Q: The target is a copper-binding protein from Pseudomonadota, possibly one domain of it.

Target sequence: MKTHFAIAAVATLALSGLAYAKGDLTLKPTELEELTVGLGDSGFGVSQQKYELETGKSYTLTIKSTGKKECAWQSPGLFQNIFLRKVEAGGMEIKAVHLTELEFEEEGEAEMFFVPIKPGNYAWYCKGMEERGMKGEFIVK

Starting nanobody, numbered sequentially like the target: QVQLQESGGGLVQAGGSLRLSCAVSGITENIKGIYWYRQAPGKQRELVAIIYKSGSAFYADSAKGRFTISRDNTKNTVYLQMDNLKPEDTAVYYCNAFYNHQNYWGQGTQVTVSS

The two are predicted to dock like this:
């Protein structure tokens, strides 16, 4: 009596995606629509209130003030949860580890270059003018 | 080198229409944001209208319902259609853009609205 046992090998199919190194995440930024503050006869108008962003993507945002109202432009939540590449203003490239405020005392503009690193909803505002409607948010996914 | 050039100004009677153009040259990208300003003699320059990259527009209260801003990206040109013109619209009209972290201004085009 001779019995041959076939050993059945269970092959587990693993579906794996190829992972890549992303390289320098700051390159080739997506240009966000320009934000204008100080619109309307009262000067409390803003051009838009909401930006939808993705973590790990590079962006540039230009903020322009009409100068009708001083705007101490802040977004503490966003500033703490991005890599800041630079700010361009007045013919300068400003390289800083951290940003707390862009203050527009008069008509002027600044361009931020950044990469969001943490999902969240982060308010932006002209400090002290929030109840006047000089505010909005970044929705980062 | 980036340049903005306005055209389309002229003399028109009250209730008439004009279309201003702002031609942008020296760029390799679509027009981002173009601002139309005007300045009447003895007055400060005032914002009239904005068109953004998306095609969204903003109008000053004095322009709402009478002026329409639009663009043609294939020609890198922004238009300001001005209807139902009033003597108070008489001014030099300027286009302005912020591009590559610099401000650019056109030379202006005169609009004169007679009563």
């Amino acid at each position: 009596m001779k019995t041959h046992f076939a050993i059945a090998a269970v092959a587990t199919l693993a579906l794996s995606g190829l992972a890549y190194a992303k390289g320098d995440l700051t390159l080739k930024p997506t240009e966000l629509e320009e934000l204008t503050v100080g619109l309307g006869d009262s000067g409390f108008g803003v051009s838009q209130q909401k930006y939808e962003l993705e973590t790990g993507k590079s962006y540039t945002l230009t903020i322009k003030s009409t100068g009708k109202k001083e705007c101490a432009w802040q977004s503490p939540g966003l500033f703490q949860n991005i890599f800041l590449r630079k700010v361009e203003a007045g013919g300068m490239e400003i390289k800083a580890v951290h940003l707390t405020e862009l203050e527009f005392e008069e008509e002027g503009e600044a361009e931020m270059f950044f990469v969001p690193i943490k999902p969240g909803n982060y308010a932006w505002y002209c400090k002290g003018m929030e109840e006047r409607g000089m505010k909005g948010e970044f929705i980062v996914k | 080198q980036v340049q903005l050039q306005e055209s389309g100004g002229g003399l028109v009677q009250a209730g008439g229409s004009l279309r201003l153009s702002c031609a942008v040259s020296g760029i390799t990208e679509n027009i981002k944001g173009i601002y139309w300003y005007r300045q009447a003699p003895g007055k400060q320059r005032e914002l009239v209208a904005i068109i953004y990259k998306s095609g969204s527009a903003f109008y000053a209260d004095s322009a709402k319902g009478r002026f329409t801003i639009s663009r043609d990206n294939t020609k890198n040109t922004v238009y300001l259609q001005m209807d139902n013109l009033k003597p108070e619209d008489t001014a030099v009209y300027y286009c302005n853009a912020f591009y590559n972290h610099q401000n650019y201004w056109g030379q202006g085009t005169q609009v004169t609205v007679s009563s």

A: Every structure here is computed, and every gain, loss or tie is an estimate rather than a measurement.

Q: What does Ile34Val do in the binder's CDR1, where the isoleucine has no steady target contact?

A: Predicted binding is stronger, and the edit is kept. Valine makes no steady contact either, so the contacts don't explain the gain.

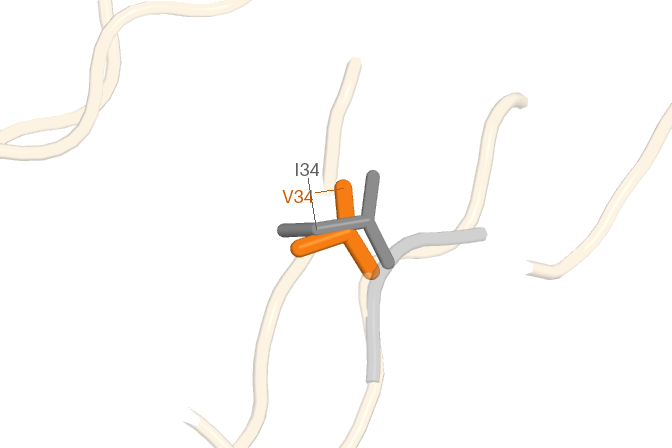
Ile34Val, with no target residue near enough to draw; close-ups show old side chains gray, new ones orange and target residues blue. Here and below, any dashes link polar atoms that lie close in one sampled model; the text follows the consensus of the predictions, so the two can differ.

Q: In CDR3, binder Asn103 hydrogen-bonds to target Glu109. What about Asn103Thr?

A: This is expected to be a stronger binder and becomes the best design so far. Threonine keeps the bond and also packs against Glu109, while binder His101 gains a backbone bond to target Gly91. A compact hydroxyl side chain probably fits well here.

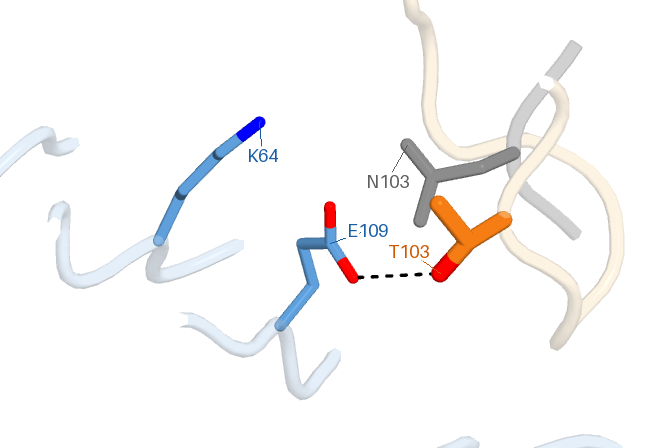
Asn103Thr with target Lys64 and Glu109.

Q: Tyr52Ala changes a CDR2 residue that packs against target Glu33, Glu34 and Ser47 and hydrogen-bonds to Thr36. How does it fare?

A: Predicted binding is far weaker than for the best design so far. Alanine only grazes Glu33, and new contacts nearby apparently cannot replace the ring and its hydroxyl.

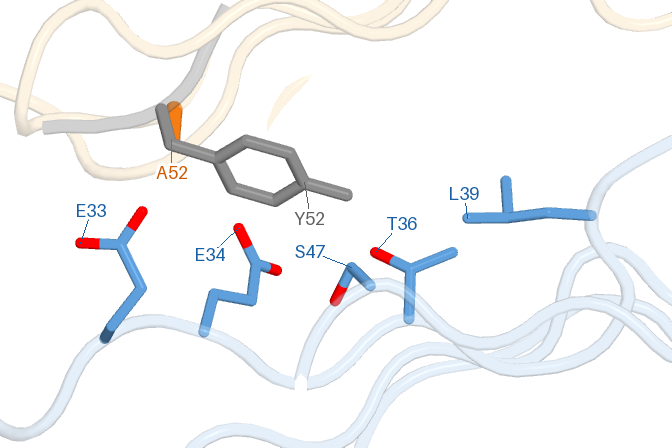
Tyr52Ala with target Glu33, Glu34, Thr36 and Ser47.

Q: And Phe98Val, where the CDR3 ring rests on target Thr62 and Glu109?

A: A weaker binder is expected. Valine retains Glu109 but loses Thr62, probably being too short to span both strand residues.

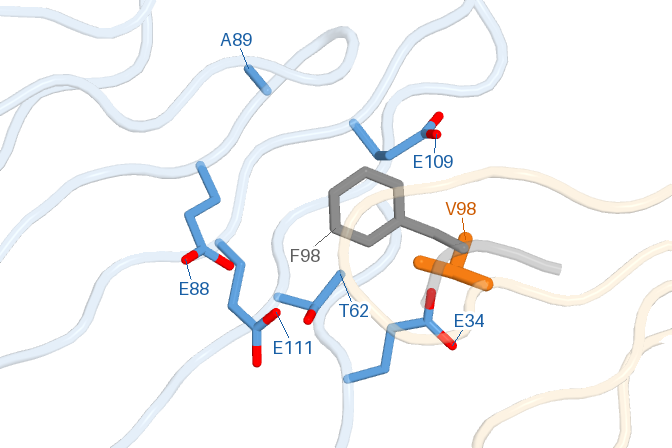
Phe98Val with target Thr62 and Glu109.

Q: Binder Tyr35, in CDR1, hydrogen-bonds to target Glu34 and Thr36 and packs against both and Lys64. What happens with Tyr35Ile?

A: Predicted binding becomes much weaker. Only the Lys64 packing survives, likely because isoleucine has neither tyrosine's reach nor its hydroxyl.

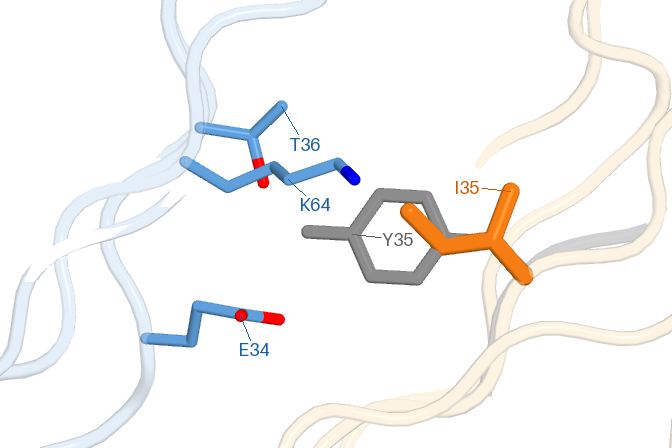
Tyr35Ile with target Glu34, Thr36 and Lys64.

Q: How does Thr103Lys do, replacing the threonine that bonds to and packs against target Glu109?

A: It is expected to be a weaker binder. Lysine forms a salt bridge with target Glu107 but leaves Glu109, and binder Tyr37 loses its bond to target Lys64. The charge pair seems not to repay those losses.

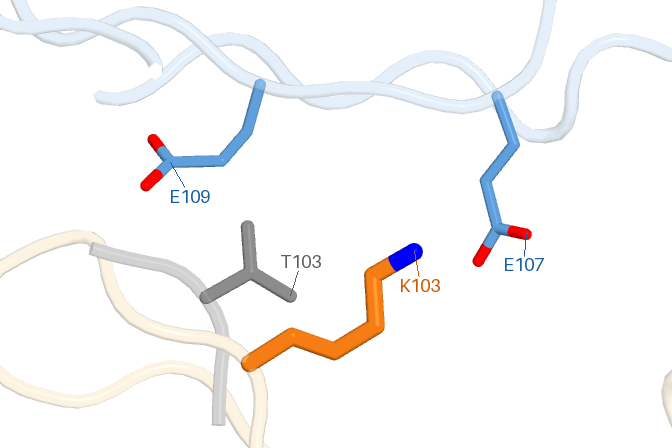
Thr103Lys with target Glu107 and Glu109.

Q: What about Tyr35Ser, at the tyrosine contacting target Glu34, Thr36 and Lys64?

A: Predicted binding is weaker. Serine scarcely reaches Lys64, and binder framework residues Tyr37 and Arg45 lose their bonds to target Glu107. A hydroxyl evidently needs the ring to position it.

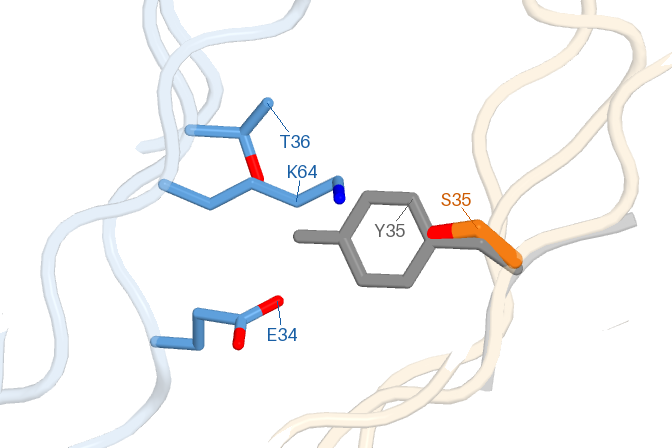
Tyr35Ser with target Glu34, Thr36 and Lys64.

Q: Tyr35Gln/Tyr52His replaces both tyrosines that bond to target Thr36 and pack against Glu34. What follows?

A: The pair is expected to give a weaker binder. Histidine bonds to target Glu33 and Thr36 and packs against Glu34, while glutamine only packs against Lys64. Tyr35's lost bonds may matter, but this design cannot separate the edits.

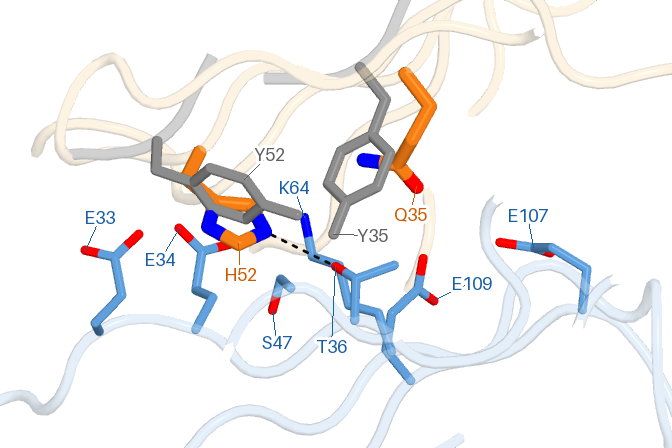
Tyr35Gln/Tyr52His with target Glu33, Glu34, Thr36 and Lys64.

Q: In CDR3, binder Asn96 hydrogen-bonds to target Lys64. What does Asn96Asp do?

A: Predicted binding is far weaker, and no reliable binding arrangement emerges, so new contacts cannot be assigned. Aspartate could pair with the lysine, but nearby target Glu107 and Glu109 may repel it.

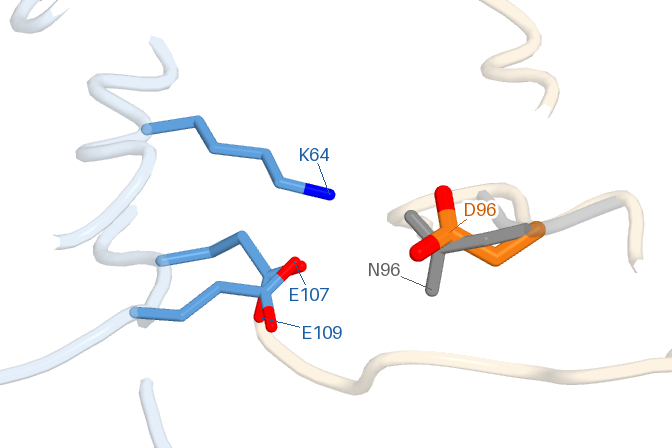
Asn96Asp laid onto the earlier design's pose, with target Lys64, Glu107 and Glu109.

Q: Tyr35Trp enlarges the ring that contacts target Glu34, Thr36 and Lys64. With what result?

A: A much weaker binder is expected. Tryptophan packs against target Thr36, Lys64 and Thr66 but makes neither of tyrosine's hydrogen bonds. The site seems to need a precisely placed hydroxyl more than bulk.

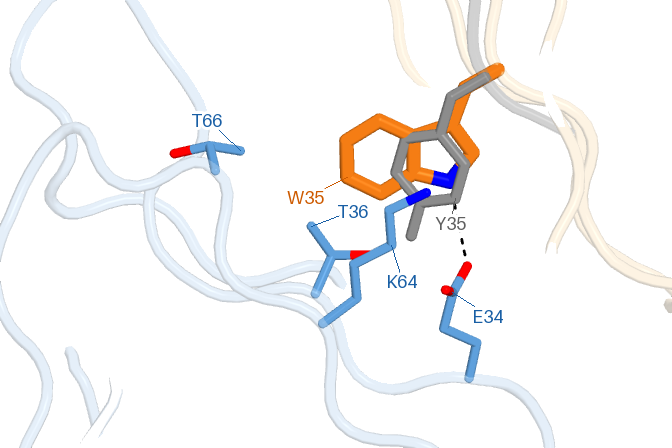
Tyr35Trp with target Glu34, Thr36, Lys64 and Thr66.

Q: What about Phe98Ile/His101Thr in CDR3? The phenylalanine covers target Thr62 and Glu109, and the histidine bonds to and packs against Glu88 and Gly91.

A: Together they make predicted binding weaker. Isoleucine packs against target Lys64 and Glu109, and threonine against Glu88 and Glu111. Losing the Thr62 contact or the histidine's bonds could be responsible.

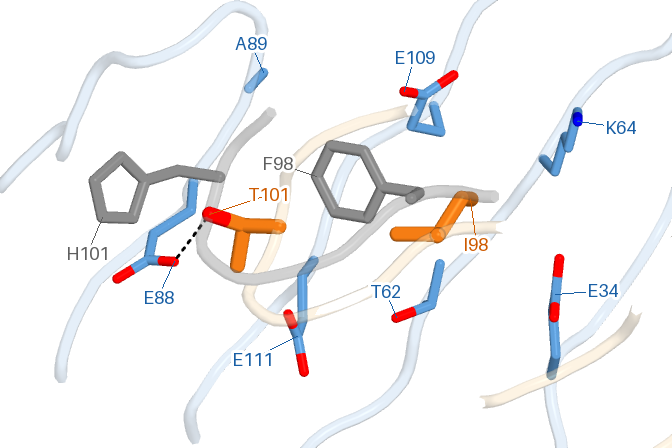
Phe98Ile/His101Thr with target Thr62, Lys64, Glu88, Glu109 and Glu111.

Q: How does Tyr52Arg fare, where the ring lies against target Glu33, Glu34 and Ser47 and bonds to Thr36?

A: This design is expected to be a weaker binder. Arginine forms a salt bridge with Glu33 and bonds to target Gln48 and the backbone of Glu34 and Ser47, but misses Thr36. Those flexible polar contacts may be worth less than tyrosine's rigid fit.

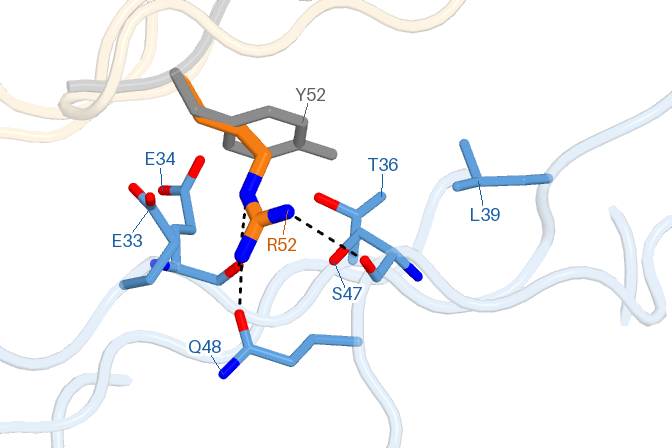
Tyr52Arg with target Glu33, Glu34, Thr36, Ser47 and Gln48.

Q: Binder Lys32, in CDR1, forms salt bridges with target Glu31 and Glu111, and Phe58, in CDR2, packs against Leu39. What does Lys32Asn/Phe58Trp do?

A: Predicted binding is stronger, making this the best design so far. Asparagine hydrogen-bonds to target Glu31 and the backbone of Leu32 and Glu34, and packs along that loop. Tryptophan stays on Leu39, and binder Ile50 now meets target Thr36. A closer loop fit or a broader ring could help, but neither edit is tested alone.

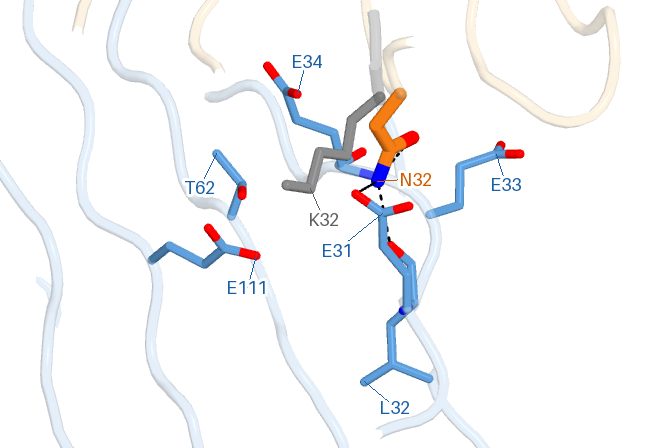
Lys32Asn with target Glu31, Leu32, Glu33, Glu34 and Glu111.

Q: Phe98Tyr adds a hydroxyl to the ring on target Thr62 and Glu109. What is the effect?

A: Predicted binding is weaker. Tyrosine keeps both contacts and adds target Glu111, but binder His101 loses a backbone bond to target Glu88. The hydroxyl gains no hydrogen bond and may disturb the loop.

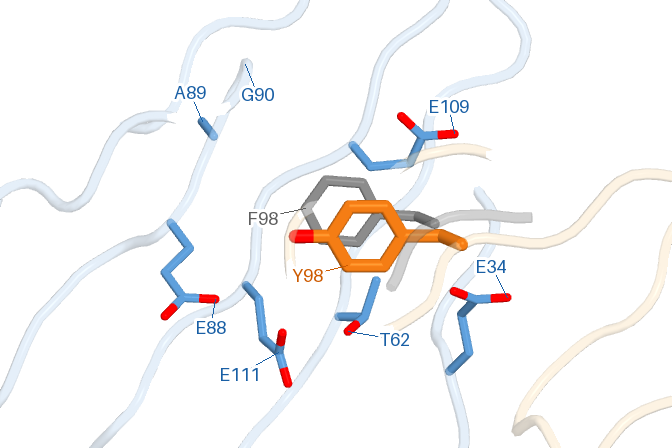
Phe98Tyr with target Thr62, Glu88, Glu109 and Glu111.

Q: And Thr103Ile, at the threonine hydrogen-bonded to target Glu109?

A: It is expected to be a far weaker binder. Isoleucine still packs there but cannot make the bond, probably leaving the carboxylate beside a nonpolar group.

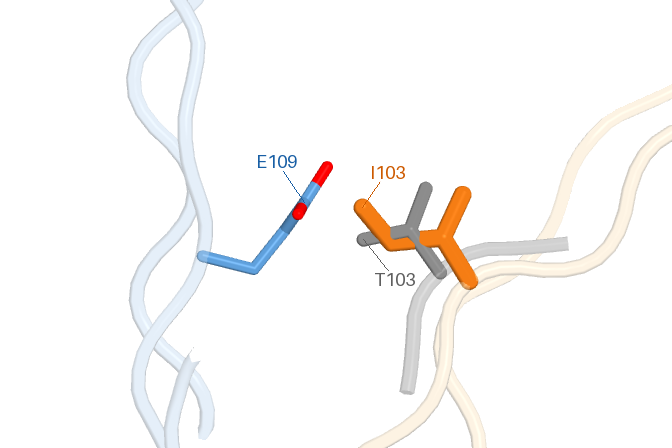
Thr103Ile with target Glu109.

Q: In CDR2, binder Ser56 only brushes target Glu33. What about Ser56Arg?

A: Predicted binding is about the same, so serine stays. Arginine forms a salt bridge with Glu33 and bonds to target Ser47's backbone, but binder Ser54 loses its backbone bond to Glu33. The gains and loss may cancel.

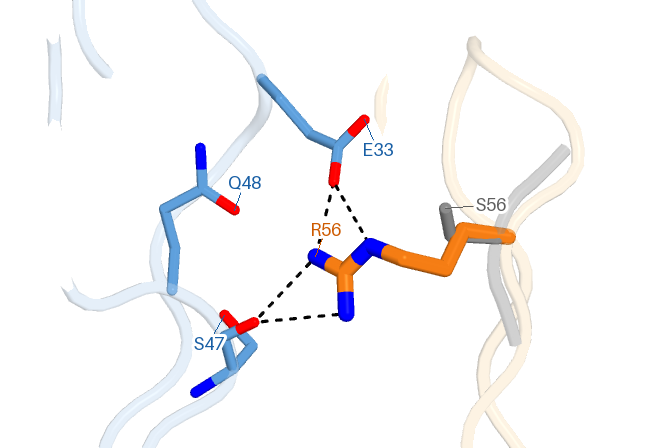
Ser56Arg with target Glu33, Ser47 and Gln48.

Q: Tyr52Trp/Ser54Asn changes the ring contacting target Glu33, Glu34, Thr36 and Ser47, and the serine bonded to Glu33. How does it do?

A: Predicted binding is much weaker. Tryptophan keeps the Thr36 bond and reaches target Leu39 but leaves Glu34, while asparagine keeps only the backbone bond to Glu33, with some packing. Larger residues may crowd this patch, though either edit could be the cause.

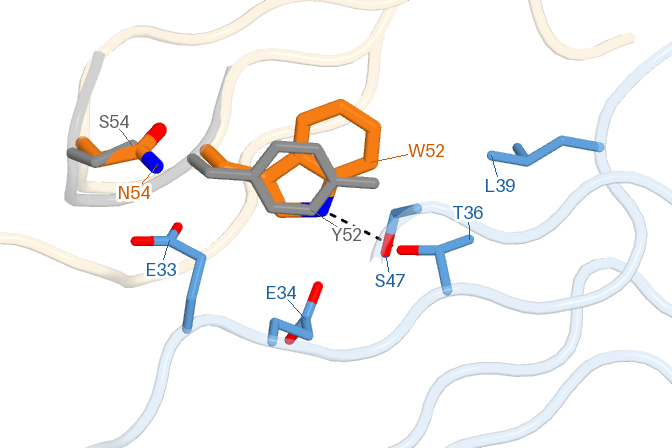
Tyr52Trp/Ser54Asn with target Glu33, Glu34, Thr36, Leu39 and Ser47.

Q: Which design is best overall?

A: The one carrying Lys32Asn/Ile34Val/Phe58Trp/Asn103Thr, which is expected to be a far stronger binder than the starting nanobody.

Its sequence: QVQLQESGGGLVQAGGSLRLSCAVSGITENINGVYWYRQAPGKQRELVAIIYKSGSAWYADSAKGRFTISRDNTKNTVYLQMDNLKPEDTAVYYCNAFYNHQTYWGQGTQVTVSS

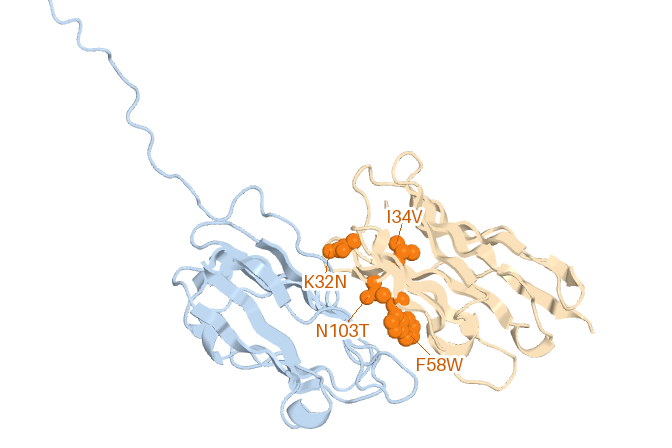
The final complex, target pale blue and binder pale orange, with side chains that differ from the start as orange spheres.

Q: What does this target want from a binder?

A: The predictions favor well-placed rings and neutral hydrogen-bonding groups on this acidic surface. Binder Tyr35 and Tyr52 carry the interface around target Glu34 and Thr36. In CDR3, they favor phenylalanine at 98 across target Thr62 and Glu109, neutral asparagine at 96 for Lys64, and threonine at 103 for Glu109. Valine is favored at binder position 34, as are Asn32 along the target's Glu31 loop and Trp58 on its Leu39, those two as a pair.

The predictions argue against shrinking or enlarging the key rings, putting an acid at 96, or removing the hydrogen bond at 103. Nor does added positive charge at 52, 56 or 103 improve predicted binding, even though each forms a salt bridge.